Student: The target is a cyclophilin-like domain-containing protein from Methanobrevibacter.

Target sequence: MKFKITINDNEYHADMVDCDLVNQIADMCPFEVTFKQHRNQEYFTKLPSQANDDGCPLTTTILKNKLYYYQQWNAFVIVYEDTNVSPYELTYVGEFDEDVSEYLQEAGRNIFVEMDAE

Starting minibinder: QRPPWKERMRQSARAIREQMRRAFGGRLPPEFQFSFNEEDEEEEDDEILDAYSIWQGKDGTLLYAPLPQ

The predicted pose of the binder on its target:
Amino acid sequence: MKFKITINDNEYHADMVDCDLVNQIADMCPFEVTFKQHRNQEYFTKLPSQANDDGCPLTTTILKNKLYYYQQWNAFVIVYEDTNVSPYELTYVGEFDEDVSEYLQEAGRNIFVEMDAE
Amino acid sequence: QRPPWKERMRQSARAIREQMRRAFGGRLPPEFQFSFNEEDEEEEDDEILDAYSIWQGKDGTLLYAPLPQ
């Protein structure tokens, strides 16, 4: 499944994991939402509806150009710098098909994102 | 001067601040007090953008939820 993720009017695409969690997120699309920068390595926001990551493998290592879900915050996470966030555990949900990390390093404190499942 | 997407974000933050003001009868808790002078308007918008996720559906409806600290 592909998502179209438009960041500050720049259009990107992501290859999403084929799973129930991603299907739940896809059912919320399309929507526009603001993301907040966190720790100079990621942007995150809450999803407009609650999702459930039951049975999903969890990781504490998150990698640039990849997308994650954090159940405790109902958060969708765009990573632009490799890091370990132990003890927090996230579910990998997808990856951009091109490098967005260079832009995101300079995009500032907040970004405006449009999410659409294609 | 300012990109259109950034102006849209700031307008959304301003609209949310007004919704909150109406919901609380024109009074906000002390931790959410905002300046009303023109010089602080950008700072107030930034405070909302830091504290909340703001969603907009295709019908233009704005919704928000607090982000964790």

All structures and binding effects discussed here are computed predictions, not measurements.

My first claim is that Asp50→Glu makes a better predicted binder. Agree or disagree?

Tutor: Disagree; it's predicted to be about equal. In the binder's second helix, the longer glutamate keeps the backbone hydrogen bond to target Lys36 but loses the salt bridge to target Arg109, which suggests that bridge is dispensable. The starting design remains the parent, the best so far on which each candidate builds.

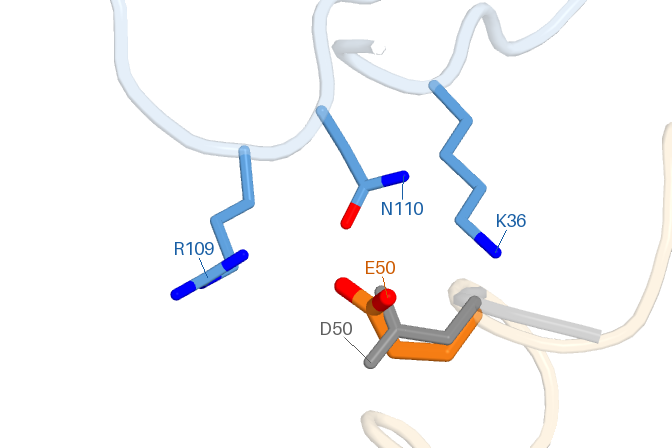
Asp50→Glu near target Lys36, Arg109 and Asn110, with the old side chain gray, the new one orange and target residues blue. Only one of the repeated predictions is pictured each time, with dashes for its possible hydrogen bonds; the text counts only contacts that most of the models share.

Student: With Asp50→Glu/Ser53→Ala, would the binder hold the target more firmly?

Tutor: No, about as firmly in the prediction, so the parent stays. Here Glu50 forms salt bridges with target Lys36 and Arg109. In the binder's first strand, alanine lacks serine's hydroxyl and loses the hydrogen bonds to the target's Thr45 and Lys46 backbone. These effects may cancel, or both may be small.

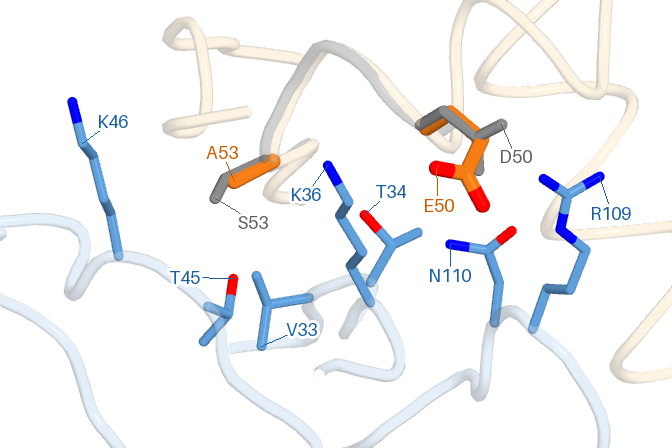
Asp50→Glu/Ser53→Ala near target Lys36, Thr45, Lys46 and Arg109.

Student: Could Met9→Phe/Ile54→Trp give a tighter hold?

Tutor: No, a looser predicted hold. Met9, in the binder's first helix, rests against target Thr34, Asn110, Ile111 and Phe112, while binder Ile54 pairs its backbone with target Thr34. Bulky rings might fit poorly here, but this candidate can't be placed reliably, so its contacts are unknown.

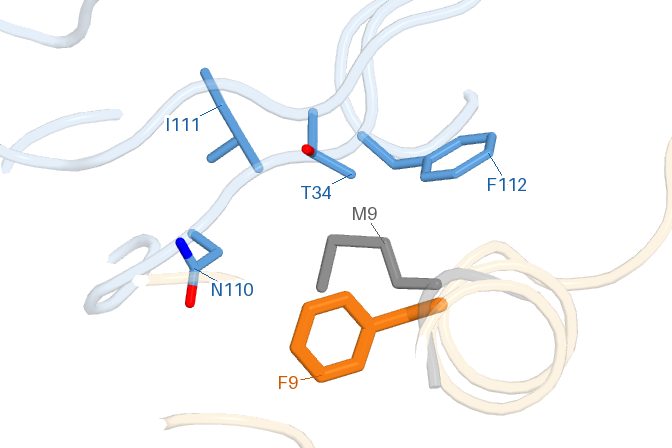
Met9→Phe near target Thr34, Asn110, Ile111 and Phe112.

Student: I claim Trp55→Val/Pro66→Gln beats the parent. Do you agree?

Tutor: I disagree; predicted binding is about equal. In the first strand, valine keeps tryptophan's hydrophobic contacts with target Phe31, Val33 and Pro48, but no longer reaches target Lys46 or Leu47. Gln66, in the second strand, preserves a backbone hydrogen bond to target Lys46. New contacts from binder Lys58 to target Asp27 and Cys29 may compensate for the smaller side chain.

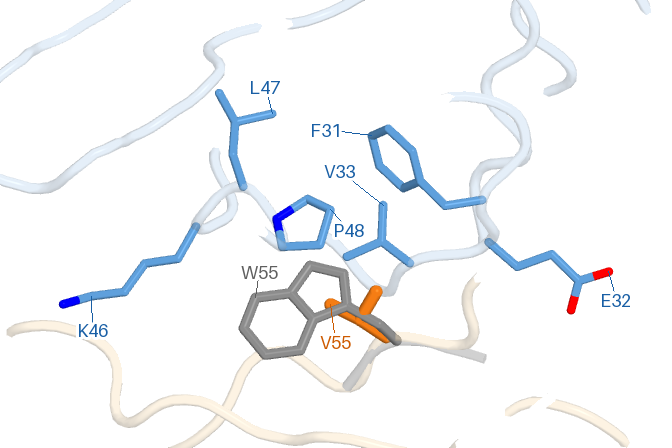
Trp55→Val near target Phe31, Val33, Lys46, Leu47 and Pro48.

Student: Would Gly57→Leu make the binder hold on more firmly?

Tutor: Yes, more firmly, by prediction. Glycine has no lasting target contact from this first-strand position, whereas leucine grazes target Phe31 and Pro48. It may add a little hydrophobic cover or stiffen the strand; such light contact doesn't settle which. This candidate becomes the parent.

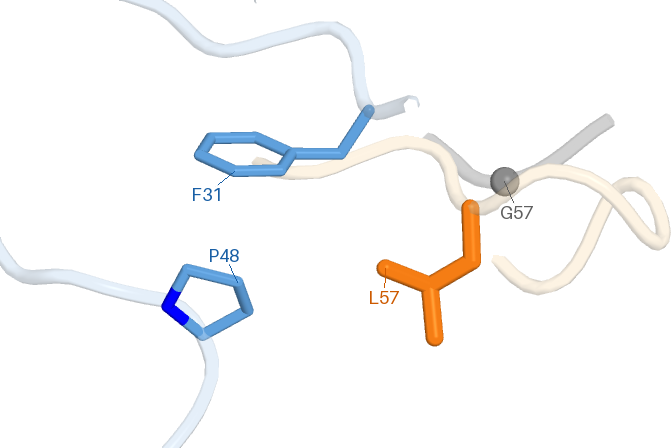
Gly57→Leu near target Phe31 and Pro48.

Student: Could Ser53→Ala/Gln56→Arg tighten the hold?

Tutor: Yes, the predicted hold is tighter, and both replacements carry forward. Arg56 keeps the first strand's backbone pairing with target Glu32 and now also lies against that acidic residue, a sensible neighbor for a positive charge. Ala53 again gives up serine's hydrogen bonds. Arginine seems the likelier contributor, but it isn't tested alone.

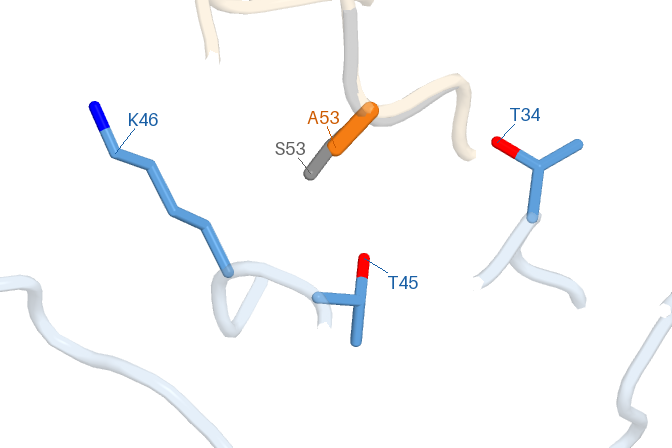
Ser53→Ala near target Thr34, Thr45 and Lys46.

Student: Suppose I say Ser12→Arg/Ala53→Ser binds better than the parent. Agree or disagree?

Tutor: Agree, it's predicted to bind better, and becomes the parent. Ser12, in the first helix, has no stable target contact, but arginine reaches target Glu32 to form a salt bridge, as binder Arg56 now does too. The restored Ser53 meets target Thr45 and hydrogen-bonds to the target's Lys46 backbone. Either replacement could contribute.

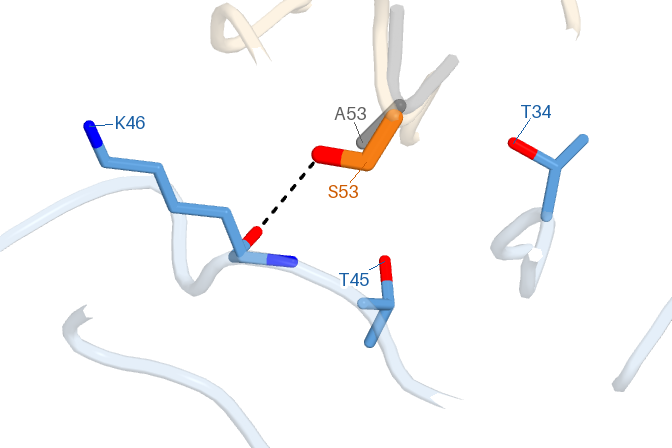
Ala53→Ser near target Thr34, Thr45 and Lys46.

Student: Would the grip be firmer with Trp5→Thr/Arg56→Tyr?

Tutor: No, it's predicted to be far less firm. Trp5, in the first helix, lies against target Asn8, Asp9 and Phe112. Threonine still touches them and hydrogen-bonds to that aspartate, but offers much less surface. Tyr56 stays against target Glu32 without the salt bridge. Losing the large ring, the charge or both could be responsible.

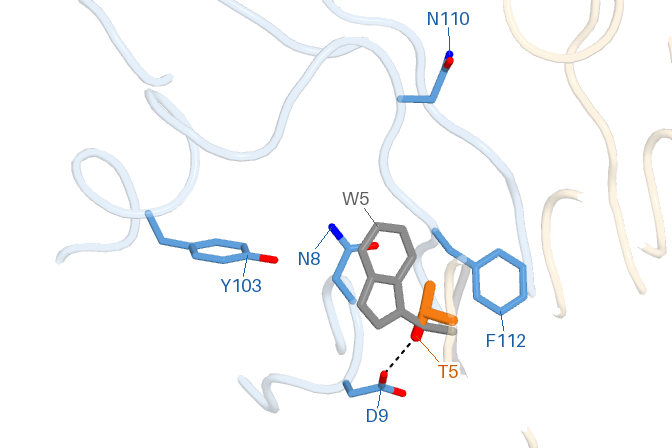
Trp5→Thr near target Asn8, Asp9 and Phe112.

Student: Might Arg56→Ile/Leu63→Ser give a tighter hold?

Tutor: No, the modelled hold stays similar, and neither is kept. Ile56 retains backbone pairing and packing with target Glu32 but loses the salt bridge. In the second strand, Ser63 gives up leucine's contact with target Pro48, which binder Leu57 now leans on. Neither lost interaction looks essential.

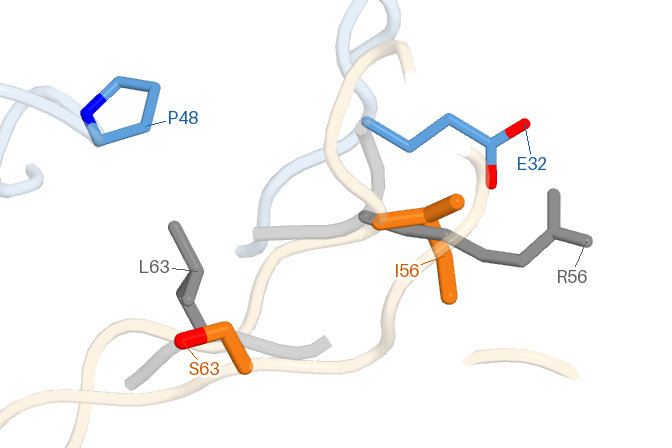
Arg56→Ile/Leu63→Ser near target Glu32 and Pro48.

Student: My claim is that Trp5→Leu/Leu67→Arg improves on the parent. Agreed?

Tutor: No; predicted binding is far worse. Leu5 touches only target Asn8, letting go of target Asp9 and Phe112. Arg67, in the binder's terminal loop, keeps leucine's contacts with target Lys36 and Phe44 and adds a hydrogen bond to the latter's backbone. That points toward the missing tryptophan, although the new charge may also cost something.

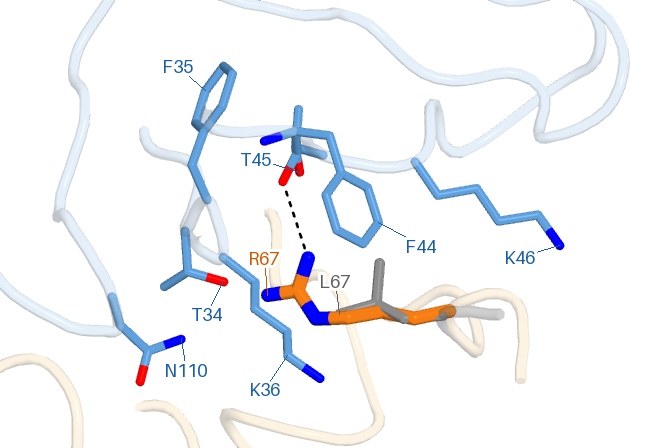
Leu67→Arg near target Lys36, Phe44 and Thr45.

Student: With Leu49→Pro/Leu63→Met, would the target be held more firmly?

Tutor: No, far less firmly in the prediction. The parent's Leu49 sits against target Thr34 and makes a backbone hydrogen bond to target Asn110, while its Leu63 touches target Pro48. Proline restricts the backbone and lacks an amide hydrogen, so it may distort the second helix. With no trustworthy structure for this complex, that remains a guess.

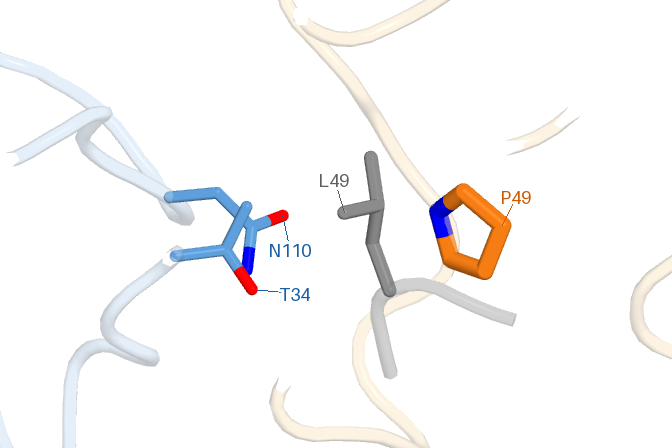
Leu49→Pro near target Thr34 and Asn110.

Student: Could Ala23→Gln/Ser35→Asn strengthen the hold?

Tutor: No, the computed hold stays similar. Binder position 23 is in the first helix and 35 is in a loop. Neither engages the target steadily before or after, which probably explains the indifference.

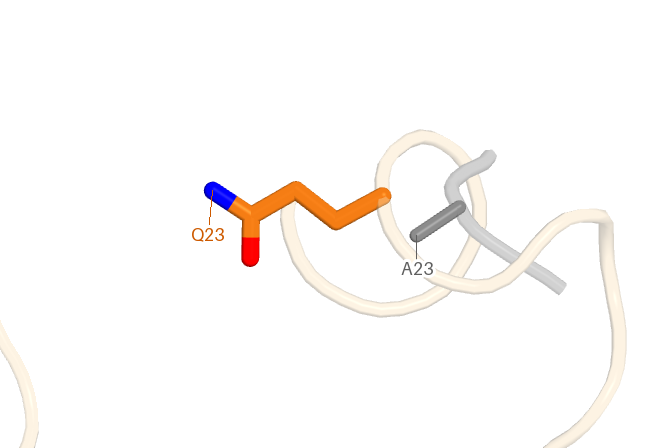
Ala23→Gln, with no target residue close enough to show.

Student: I propose that Arg8→Asn/Ala65→Trp is a better binder. Agree or disagree?

Tutor: Disagree; it's predicted to bind worse. Binder Arg8, in the first helix, forms salt bridges with target Asp9 and Glu114; the neutral asparagine keeps only the contact with target Phe112. In the second strand, Trp65 touches target Pro48 where alanine touches target Lys46, and binder Leu63 loses that proline. Lost charge pairing or crowding could explain it.

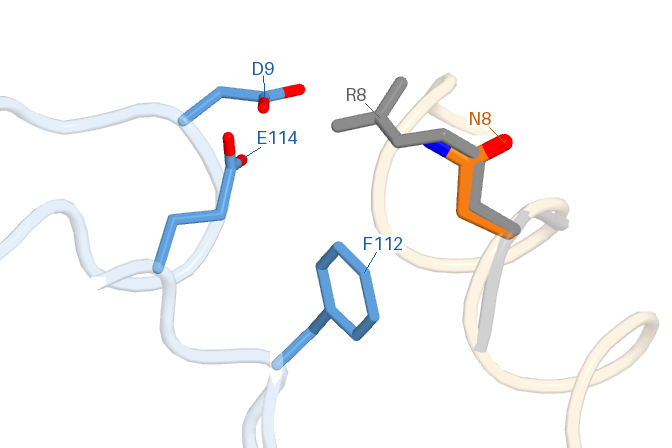
Arg8→Asn near target Asp9, Phe112 and Glu114.

Student: Would a candidate with Asp50→Ser/Tyr52→Val hold more firmly?

Tutor: No, about as firmly as before, by prediction. Ser50 trades salt bridges with target Lys36 and Arg109 for a hydrogen bond to that lysine, keeping its backbone bond too. Binder position 52 only brushes target Thr34 with either side chain. The negative charge at 50 appears optional.

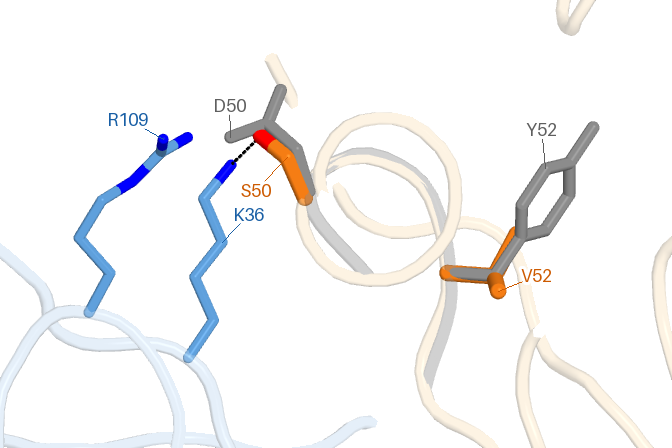
Asp50→Ser/Tyr52→Val near target Lys36 and Arg109.

Student: Could Asp45→Ile/Leu63→Ser make the hold tighter?

Tutor: Yes, it's predicted to be tighter, making this the new parent. The contacts don't explain why. Binder position 45, in the second helix, has no persistent target contact either way, and Ser63 again leaves target Pro48 to binder Leu57. Isoleucine might help the binder's own fold, but neither replacement is tested alone.

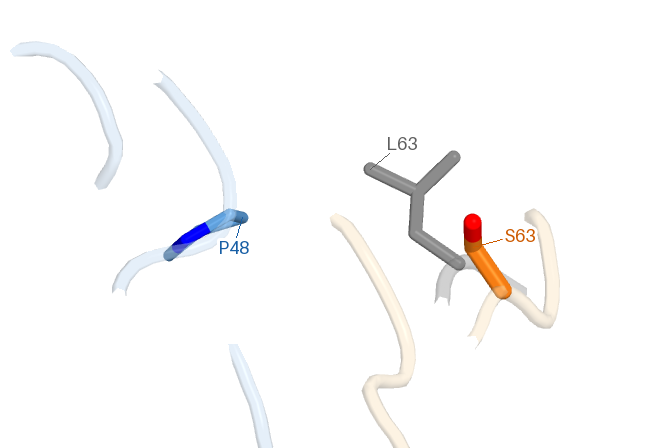
Leu63→Ser near target Pro48.

Student: I claim Met9→Ser/Gln69→Glu outperforms this parent. Do you agree?

Tutor: I disagree; it's expected to bind far worse. Methionine's long nonpolar side chain fits among target Thr34, Asn110, Ile111 and Phe112, whereas serine merely skims the threonine and phenylalanine. At the binder's end, Glu69 loses only a faint contact with target Lys36. The lost methionine packing is the likelier cause.

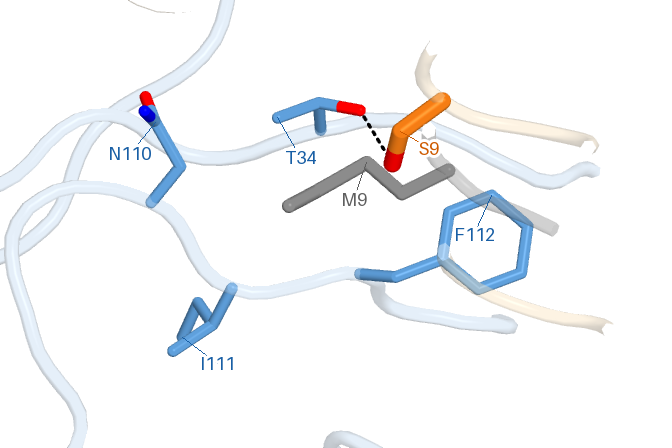
Met9→Ser near target Thr34, Asn110, Ile111 and Phe112.

Student: Given Ile54→Val/Arg56→His, would the binder grip more firmly?

Tutor: No, the predicted grip is about the same. Val54 and His56 keep the backbone hydrogen bonds to target Thr34 and Glu32, respectively, though histidine loses arginine's packing. Strands pair through their main chains, which may be why these side chains can vary.

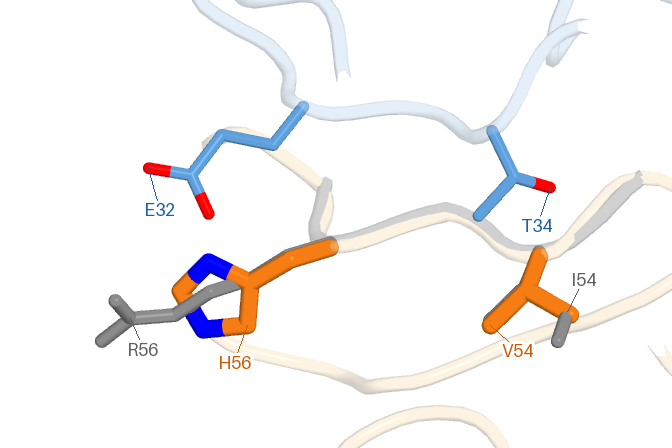
Ile54→Val/Arg56→His near target Glu32 and Thr34.

Student: Could Trp5→Thr on its own tighten the hold?

Tutor: No, the predicted hold is far looser. Threonine hydrogen-bonds to target Asn8 and Asp9 but loses target Phe112, and binder Met9 slips off target Thr34. This isolates position 5: small polar contacts apparently can't substitute for the broad aromatic ring.

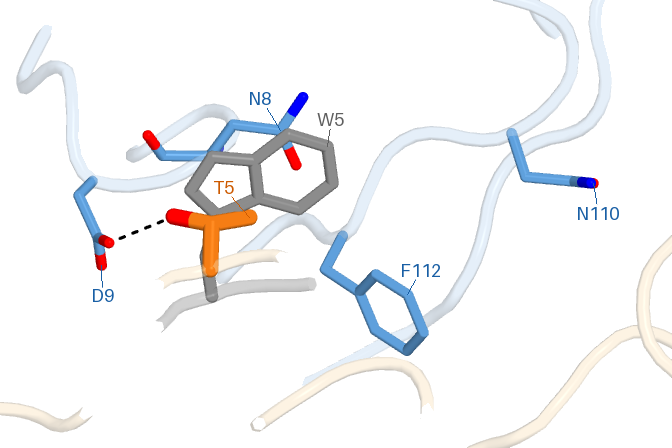
Trp5→Thr near target Asn8, Asp9, Asn110 and Phe112.

Student: Would Arg8→Pro/Arg56→Val give a firmer grip?

Tutor: No, a less firm one is predicted. Pro8 loses the salt bridge to target Asp9 and may disturb the first helix. Val56 keeps both backbone pairing and packing with target Glu32, so suspicion falls mainly on the proline.

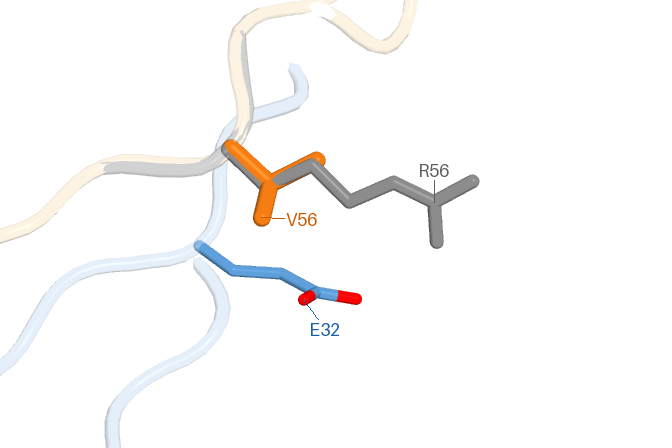
Arg56→Val near target Glu32.

Student: Which design comes out best overall?

Tutor: The one carrying Ser12→Arg/Asp45→Ile/Gln56→Arg/Gly57→Leu/Leu63→Ser, with Ser53 restored. It's predicted to bind far better than the start, and its interface is modelled with confidence.

Its sequence is: QRPPWKERMRQRARAIREQMRRAFGGRLPPEFQFSFNEEDEEEEIDEILDAYSIWRLKDGTLSYAPLPQ

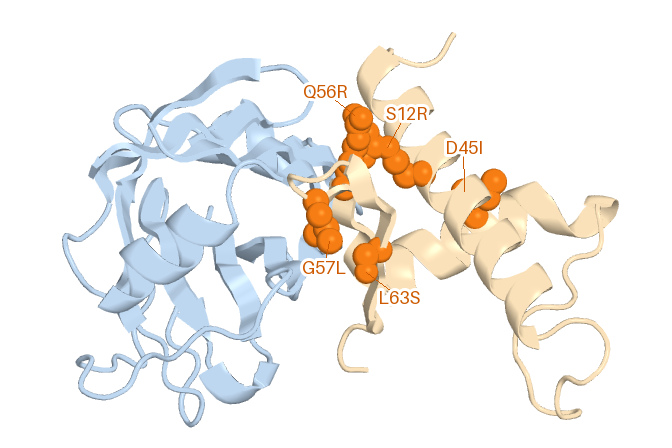
The whole final complex, with the target pale blue, the binder pale orange and side chains that differ from the start as orange spheres.

Student: So what does this target want from a binder?

Tutor: The predictions favor a first helix with tryptophan at 5 and methionine at 9, both against target Phe112; the evidence is most direct for tryptophan. They also favor arginines at 8 and 12, facing target Asp9 and Glu32.

The binder's first strand pairs with target Thr34 and Glu32 through the backbones of 54 and 56. Arginine at 56 belongs to the best design, though candidates with isoleucine or histidine fare similarly. Alongside, the favored binder has serine at 53 for hydrogen bonding, a hydrophobic residue at 55 and leucine at 57 near target Pro48. Its Leu49 covers target Thr34, and its Leu67 and Pro68 cover target Phe44. Binder Ile45 and Ser63 are favored together for no clear reason, while position 50 is forgiving.

The predictions argue against shrinking binder position 5. Less certainly, because those replacements come in pairs, they also disfavor shrinking 9, removing the charge at 8, putting proline at 8 or 49, and adding bulky rings at 9, 54 or 65.